Antibody variants against a DUF192 domain-containing protein

The target was a DUF192 domain-containing protein from Burkholderiaceae, possibly a single domain of it. The modelled site lay mostly on strands and their adjoining loops.

Target sequence: MRFACLKVEGRDAGISVSITQTVRERMRGLLGRDSLPAGEALLLERCGSVHTFGMRFEIDVLFLDRRERVVAIHHDVRKHRVLFNLRAVHTLEMPAGAARARGLAVGDCLVFEAAS

Starting antibody Fv: VH: QVQLQQSGPRLVRPSQTLSLTCAISGDSISSLDRIWSWIRQSPSRGLEWLGRTQYFNYWTNYYAVSVKSRITVNPDTSRNQFTLQLNSVTPEDTALYYCARADASLYRGPGFDYWGQGTLVTVSS VL: QSALTQPASVSGSPGQSITISCTGTSSDVEDLDDVSWYQQHPDKAPKVLLYDVSERASGVSSRFSGSKSGNTASLTISGLQAEDQADYHCSSAANDETWVFGGGTKLTVL

Modelled complex:
């Protein structure tokens, strides 16, 4: 896992992002967790798909293109779903409601700034 | 148009293996948002979900506890079909067997939207 | 018995509303957030009516509606018609990633 701070259109979103680095981390995702805390997110790099089988909570799912621009937002994704987007290169998973709370919109440019 | 076409024997002897095939047209078995199930129906137990296979970068199978020790559901991507194998059958396995699809897309939770025609399998000497 | 309990039968007259219940009987199905409902006429495969408690499948009449309260999901059929006479099944995912059906309800239209 790498860690980064999320910037949305140049502004700090107040969100700490865990970034997957291995195939095992991408396949694991958020499985086995009871929640994703407010102010946290998971970025699945080079992953245009996500599923919620085995999940215990709802999430927001953002699909990003190769320039990290938001191409689709899915709010309050329930368990037992599969989502993908043919334009997506990356997938960002957030707590349910977080995308609205941060005013995230399709077309927004995201930057994942390394934490040191 | 999505269509599920079942085939397989209608009479199986006790202790043998029940095998059924479900051929898919109008959809792909390896579609990420699809779940492929076997379900059976009898007067005494009603509808009973037996197991599923689904693809998400790799194949995953889940089986009902009541048959878990005896069941295998196998995908066959080259023929766009999936099979049921139920080992060591008894007369209690006599039922009308269905294959079914579930669509796991965002606005449709897992519900069985396409069903095969049904195969009445009798387990008898 | 299934982890989902349905009444064995219900009846109503044309034009009335009826409700069929589906109650979770174990912790594996108690939240009922993903209940689906099926109509089955004699000698036919089941046909999905509702997904996710209340979302109607394509082409299903608005006379069919769904709700839940606590550990009980409900299918309501308003404006009952003769062709509504069928078996009705509920289904839910369980916490162990298995699927369960209710025992089924026979609806008779008098």
């Amino acid at each position: 896992m790498r860690f980064a701070c999320l910037k949305v259109e140049g502004r700090d979103a107040g969100i700490s992002v865990s970034i997957t680095q291995t195939v095992r981390e991408r396949m694991r995702g958020l499985l086995g967790r009871d929640s994703l805390p407010a102010g946290e997110a998971l970025l699945l790099e080079r992953c245009g798909s996500v599923h919620t089988f085995g999940m215990r909570f709802e999430i927001d799912v953002l699909f990003l293109d190769r320039r990290e621009r938001v191409v689709a937002i899915h709010h309050d994704v329930r368990k037992h779903r599969v989502l993908f987007n043919l334009r997506a290169v990356h997938t960002l998973e957030m707590p349910a409601g977080a995308a609205r709370a941060r005013g995230l919109a399709v077309g927004d440019c995201l930057v994942f700034e390394a934490a040191s | 148009q999505v269509q599920l076409q079942q085939s397989g024997p209608r009479l199986v002897r006790p202790s043998q293996t029940l095998s059924l095939t479900c051929a898919i047209s109008g959809d792909s078995i390896s579609s990420l948002d699809r779940i492929w199930s076997w379900i059976r129906q009898s007067p005494s137990r009603g509808l009973e979900w037996l197991g599923r296979t689904q693809y998400f970068n790799y194949w995953t199978n889940y089986y009902a506890v009541s048959v878990k020790s005896r069941i295998t559901v196998n995908p066959d991507t080259s023929r766009n079909q999936f099979t049921l194998q139920l080992n060591s059958v008894t007369p209690e396995d006599t039922a009308l067997y269905y294959c079914a699809r579930a669509d796991a897309s965002l606005y449709r939770g897992p519900g069985f939207d396409y069903w095969g025609q049904g195969t009445l399998v009798t387990v008898s000497s | 018995q299934s982890a989902l309990t349905q009444p064995a039968s219900v009846s109503g007259s044309p034009g009335q509303s009826i409700t069929i219940s589906c109650t979770g009987t174990s912790s594996d199905v108690e939240d009922l957030d993903d209940v689906s409902w099926y109509q089955q006429h004699p000698d036919k495969a089941p046909k999905v009516l509702l997904y996710d408690v209340s979302e109607r499948a394509s082409g299903v009449s608005s006379r069919f509606s769904g709700s839940k309260s606590g550990n009980t999901a409900s299918l309501t059929i308003s404006g009952l018609q003769a062709e509504d006479q069928a078996d009705y099944h509920c289904s839910s995912a369980a916490n162990d990633e298995t699927w369960v059906f209710g025992g089924g309800t026979k609806l008779t239209v008098l």

Antibody residues carry H: or L: for the heavy or light chain, target residues have no prefix, and numbering is sequential along each chain. All structures were predicted, and every outcome came from comparing computed interfaces, not from measurement.

1. Threonine in place of L:Glu97, in CDR-L3, scored below the starting design. Neither antibody could be placed reliably on the target, so no contact explained the difference.

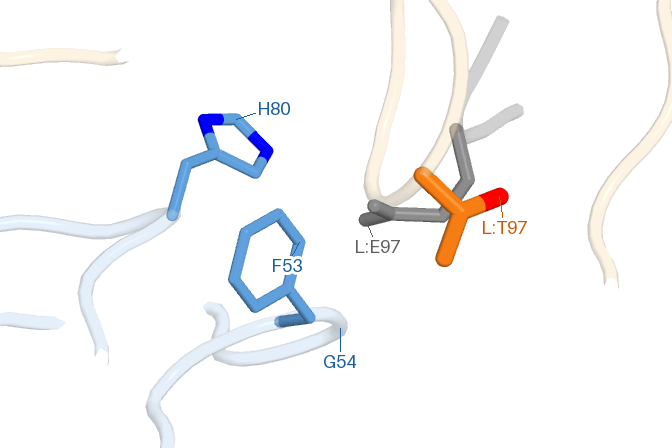
Threonine in place of L:Glu97 near Phe53, Gly54 and His80, with the old side chain gray, the new one orange and target residues blue. Each close-up shows one of several predicted models, with close polar atoms joined by dashes; the description keeps to bonds found in a majority of the models.

2. Glutamine in place of H:Gly109, in CDR-H3, was predicted to be damaging. The binding mode remained uncertain, leaving the cause unknown, and the starting design was kept.

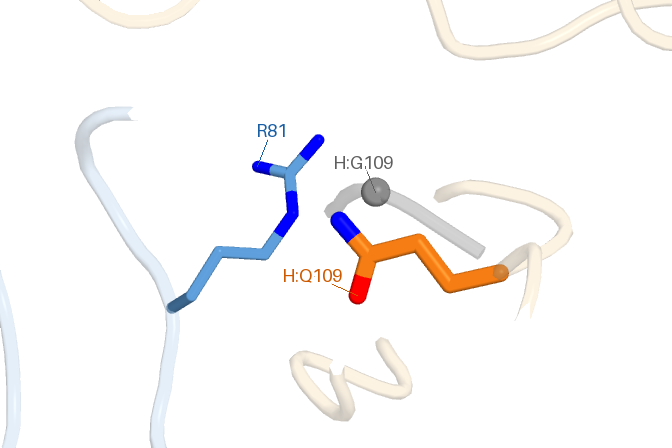
Glutamine in place of H:Gly109 near Arg81, with the old binder laid onto the new pose.

3. Tryptophan in place of L:Ala93, in CDR-L3, sent computed binding sharply up. The complex now had a well-defined arrangement, in which the tryptophan lay against Phe53 and His80 and hydrogen-bonded to His80. An indole offers a broad aromatic face and an NH donor, which probably suited these target rings as alanine's methyl group could not. This mutant became the best design so far.

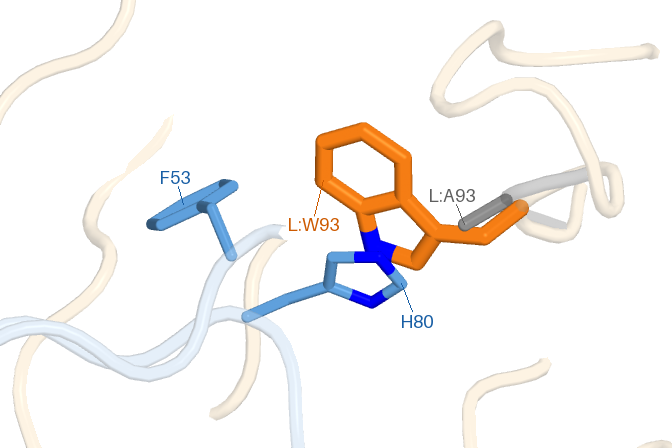
Tryptophan in place of L:Ala93, with Phe53 and His80.

4. Histidine in place of L:Asp34, in CDR-L1, was expected to hurt badly. The aspartate had only grazed Arg78 and His80, yet the mutant had no dependable placement. A small acidic group may have suited the surroundings of Arg78 better than a bulkier, mostly neutral ring.

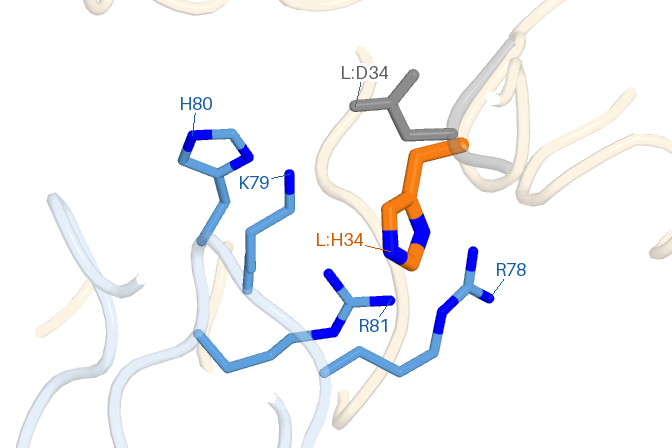
Histidine in place of L:Asp34, laid onto the earlier pose beside Arg78, Lys79, His80 and Arg81.

5. Tyrosine in place of H:Asp33 (CDR-H1), with tryptophan in place of H:Ser105 (CDR-H3), scored below the best design so far. The tyrosine kept the aspartate's contact with Val82 and added packing and a hydrogen bond to Ser49. The tryptophan rested on Phe84, whereas the serine had brushed Arg81 and Val82. Elsewhere, H:Phe56 gained Phe53 and L:Asp33 packed against Arg78, but H:Leu32 lost Phe84, and H:Arg52 and H:Gln54 lost Phe53. The large rings may have displaced useful packing, though neither could be blamed alone.

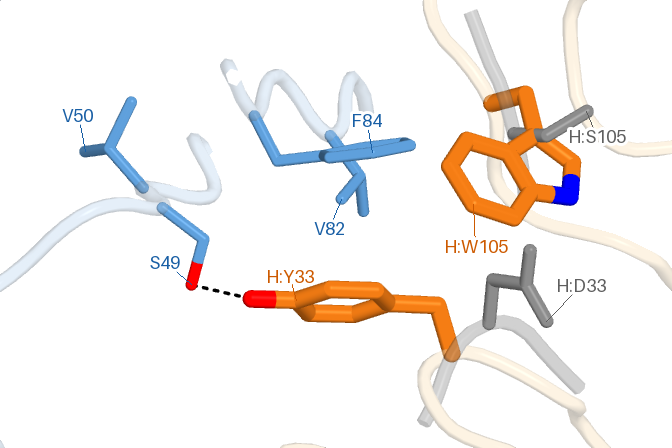
Tyrosine in place of H:Asp33 and tryptophan in place of H:Ser105 near Ser49, Val82 and Phe84, with the old binder laid onto the new pose.

6. Histidine in place of L:Trp93 was predicted to be severely damaging. The tryptophan had engaged Phe53 and His80, and without it the antibody's position became uncertain. Histidine is also aromatic and can donate a hydrogen bond, but was presumably too small and polar to substitute.

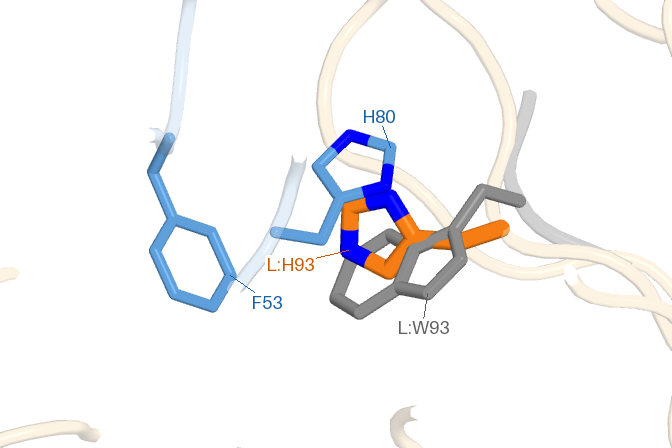
Histidine in place of L:Trp93, with Phe53 and His80.

7. With tryptophan in place of L:Asp31 (CDR-L1) and serine in place of L:Glu97, computed binding went down steeply. The aspartate had made no consistent contact, while the glutamate had packed against Phe53 and Gly54 and hydrogen-bonded to His80 and the Gly54 backbone. No reliable complex emerged. Losing the glutamate seemed the likelier cause, but this pair did not separate the effects.

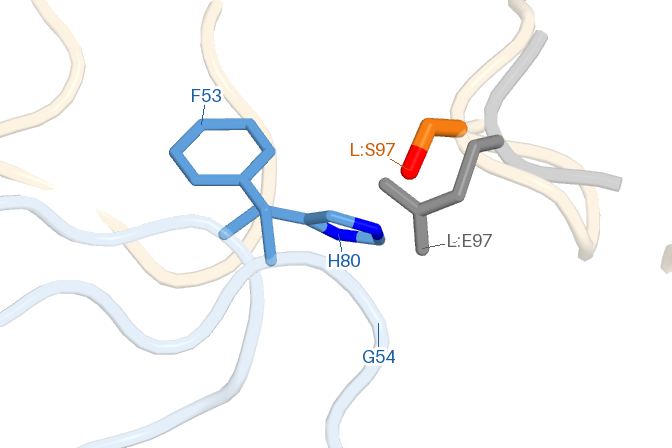
Serine in place of L:Glu97, laid onto the earlier pose with Phe53, Gly54 and His80.

8. Aspartate in place of H:Ser105, with tyrosine in place of L:Glu97, scored far below the best design so far. The serine had only skimmed Arg81 and Val82, whereas the glutamate had held Gly54 and His80. The mutant could not be placed with confidence. A bulky phenol probably could not reproduce the carboxylate's hydrogen bonds, although the new aspartate may also have contributed.

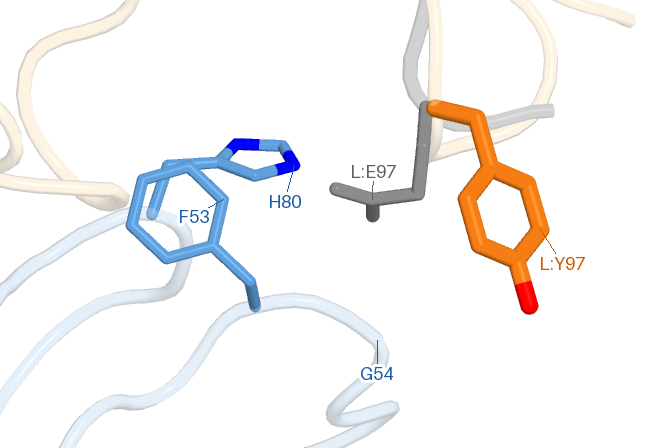
Tyrosine in place of L:Glu97, laid onto the earlier pose with Phe53, Gly54 and His80.

9. Isoleucine in place of H:Leu32 (CDR-H1), with leucine in place of L:Trp93, was expected to hurt. The isoleucine kept Phe84 and also reached Val82. L:Leu93 still touched His80 but lost the hydrogen bond and the contact with Phe53. L:Asp34 gained a hydrogen bond to His80, while the L:Asp33 backbone lost its bond to Arg78, and H:Arg52 and H:Gln54 came away from Phe53. Poorer coverage of Phe53 was a plausible cause, though not attributable to either mutation alone.

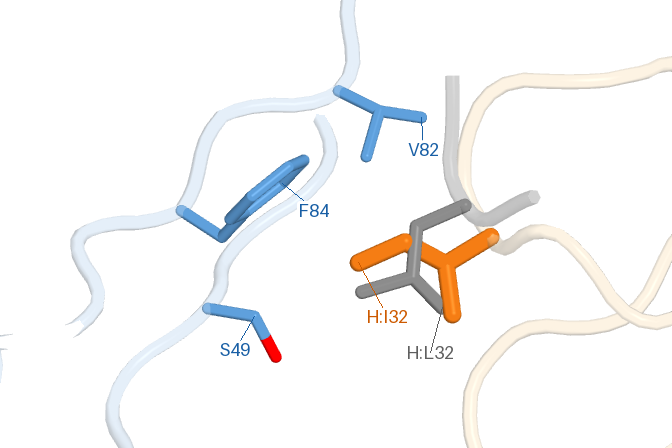
Isoleucine in place of H:Leu32, with Ser49, Val82 and Phe84.

10. Alanine in place of H:Pro110 (CDR-H3), with glycine in place of L:Asp31, was predicted to be tolerated, leaving computed binding about level. The proline's packing against His80 dwindled to a light touch, and the glycine, like the aspartate, had no steady partner. H:Arg52 lost Phe53 and H:Leu106 lost Arg81, suggesting that these contacts were dispensable. The mutations were not carried forward.

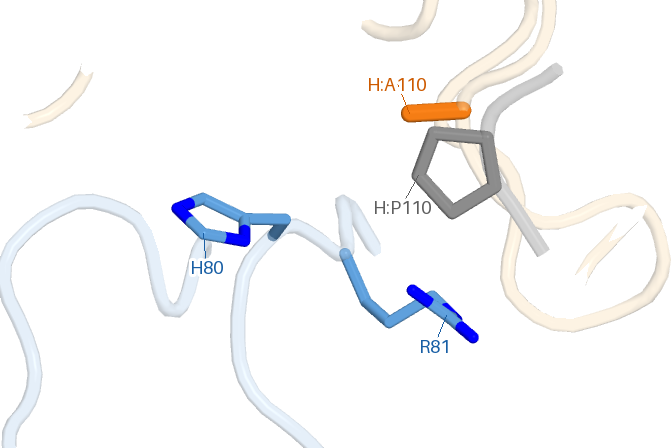
Alanine in place of H:Pro110, with His80 and Arg81.

11. Serine in place of L:Glu97, this time alone, was predicted to be highly damaging. The defined binding mode disappeared, so this mutation was sufficient for a loss like that of mutant 7. Serine can form hydrogen bonds, but was probably too short to bridge His80 and the Gly54 backbone.

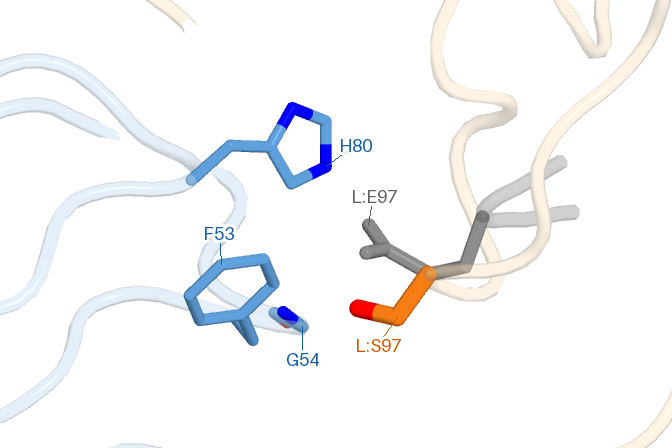
Serine in place of L:Glu97, with Phe53, Gly54 and His80.

12. Asparagine in place of L:Glu97 drove computed binding far down. Again the antibody had no trustworthy placement. Asparagine is neutral and one carbon shorter, so the bonds to Gly54 and His80 apparently needed glutamate's reach, its charge, or both.

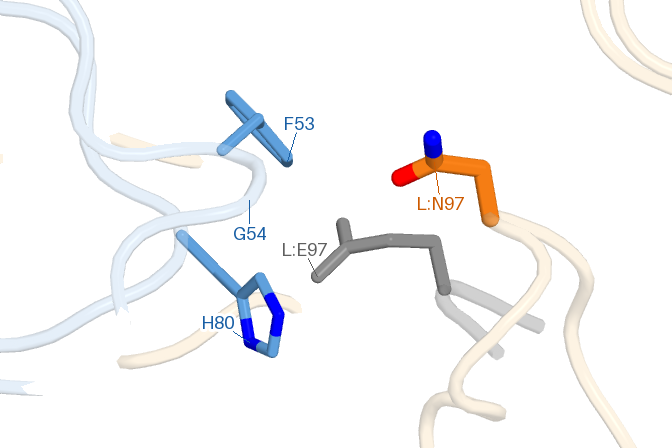
Asparagine in place of L:Glu97, with Phe53, Gly54 and His80.

13. Asparagine in place of H:Asp33, with methionine in place of H:Gln54 (CDR-H2), scored below the best design so far. The new side chains met Val82 and Phe53 respectively, as the old ones had. H:Arg52 lost Phe53, but that had been tolerated in mutant 10, so the contacts did not explain the decline.

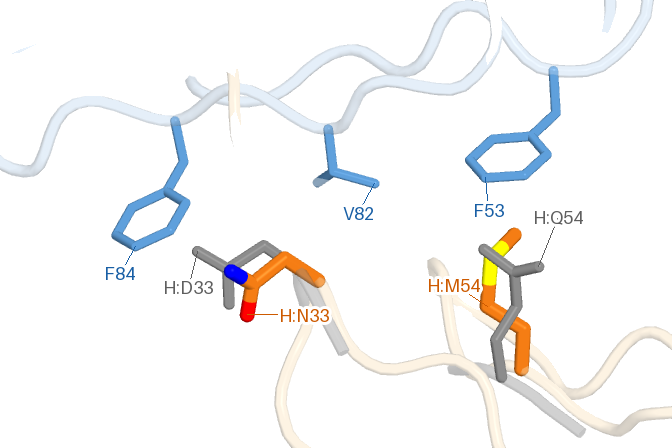
Asparagine in place of H:Asp33 and methionine in place of H:Gln54, with Phe53, Val82 and Phe84.

14. Glycine in place of H:Asp33 was predicted to be advantageous. Its contact with Val82 became marginal, H:Arg52 left Phe53, and H:Leu106 left His74 and Val77, but the H:Tyr107 backbone gained a hydrogen bond to Arg81. Removing a polar side chain from beside hydrophobic Val82 may have let the loops settle more favorably. This mutant became the best design so far.

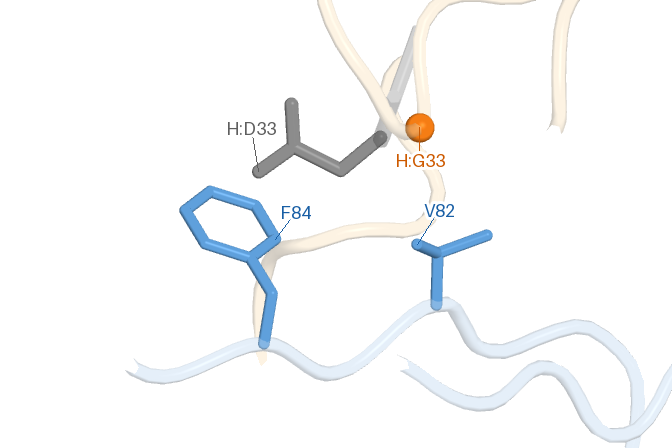
Glycine in place of H:Asp33, with Val82 and Phe84.

15. Leucine in place of H:Phe56 (CDR-H2), with glycine in place of H:Tyr107 (CDR-H3), was expected to help. The phenylalanine had lain across Ser49, Val50, His51 and Val82, whereas the leucine sat against His51 and Phe53. The glycine only brushed Arg81, without the earlier backbone hydrogen bond, and L:Glu97 stopped packing against Phe53. A better hydrophobic fit at Phe53 or a more flexible CDR-H3 could have outweighed these losses. Neither mutation was tested alone, and both were carried forward.

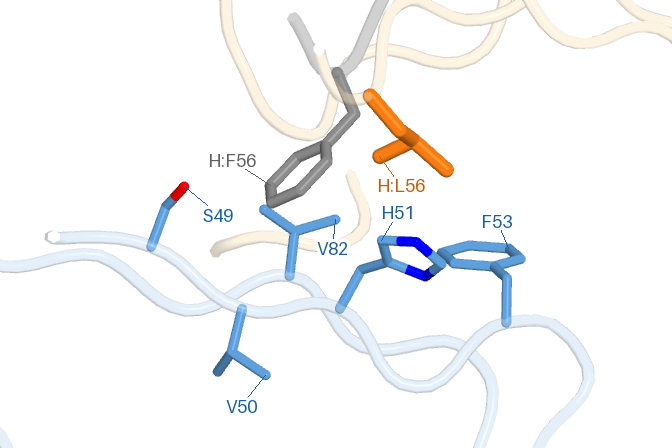
Leucine in place of H:Phe56, with Ser49, Val50, His51, Phe53 and Val82.

16. With lysine in place of L:Asp52, in CDR-L2, computed binding went down. A salt bridge to Arg81 gave way to neighboring positive charges. That repulsion probably outweighed the gains elsewhere: a salt bridge from L:Glu30 to Lys79, packing of L:Asp33 against Arg78, and a hydrogen bond from the H:Gly107 backbone to Arg81. The aspartate was retained.

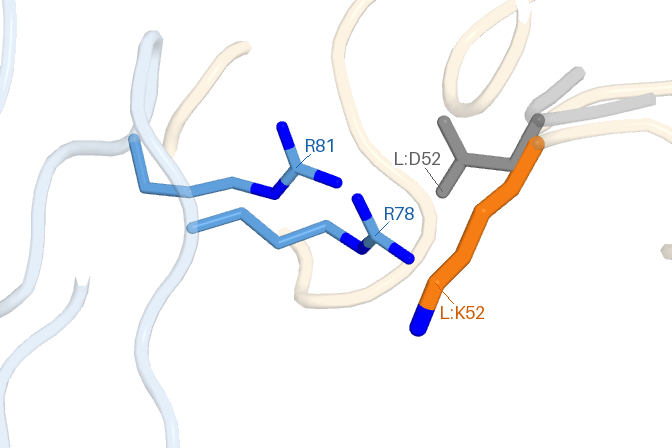
Lysine in place of L:Asp52, with Arg78 and Arg81.

The best design overall was mutant 15, which carried L:Trp93, H:Gly33, H:Leu56 and H:Gly107. It scored far above the start and had a confidently predicted interface.

Final sequence: VH: QVQLQQSGPRLVRPSQTLSLTCAISGDSISSLGRIWSWIRQSPSRGLEWLGRTQYLNYWTNYYAVSVKSRITVNPDTSRNQFTLQLNSVTPEDTALYYCARADASLGRGPGFDYWGQGTLVTVSS VL: QSALTQPASVSGSPGQSITISCTGTSSDVEDLDDVSWYQQHPDKAPKVLLYDVSERASGVSSRFSGSKSGNTASLTISGLQAEDQADYHCSSWANDETWVFGGGTKLTVL

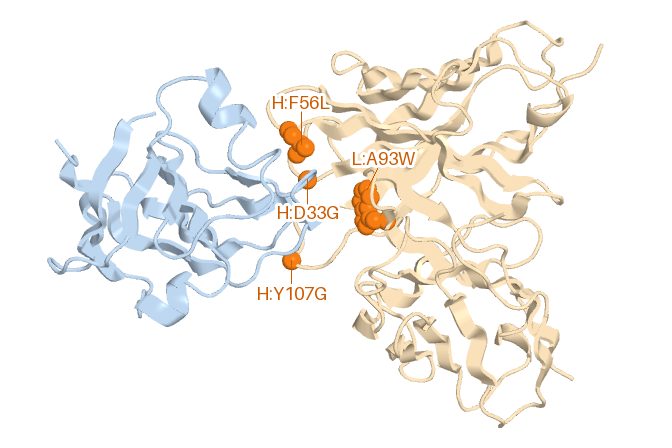
The final complex, with the target pale blue, the binder pale orange and side chains that differ from the start as orange spheres.

The predictions favored a binder anchored by CDR-L3, with the large indole of L:Trp93 against Phe53 and His80, and the long acidic side chain of L:Glu97 bonded to His80 and the Gly54 backbone. Along the target's basic stretch, they favored aspartate at L:52 opposite Arg81 and at L:34 near Arg78, which the L:Asp33 backbone also engaged.

On the heavy chain, the preferred design surrounded Phe53 with H:Ile35, H:Gln54, H:Leu56 and H:Ala104, the last also pairing backbone to backbone with Val82. H:Leu32 covered Phe84, H:Tyr58 met Met27, and glycine was favored at H:33. The predictions argued against smaller side chains at L:93, neutral replacements at L:97, histidine at L:34, positive charge facing Arg81, and large rings added together at H:33 and H:105.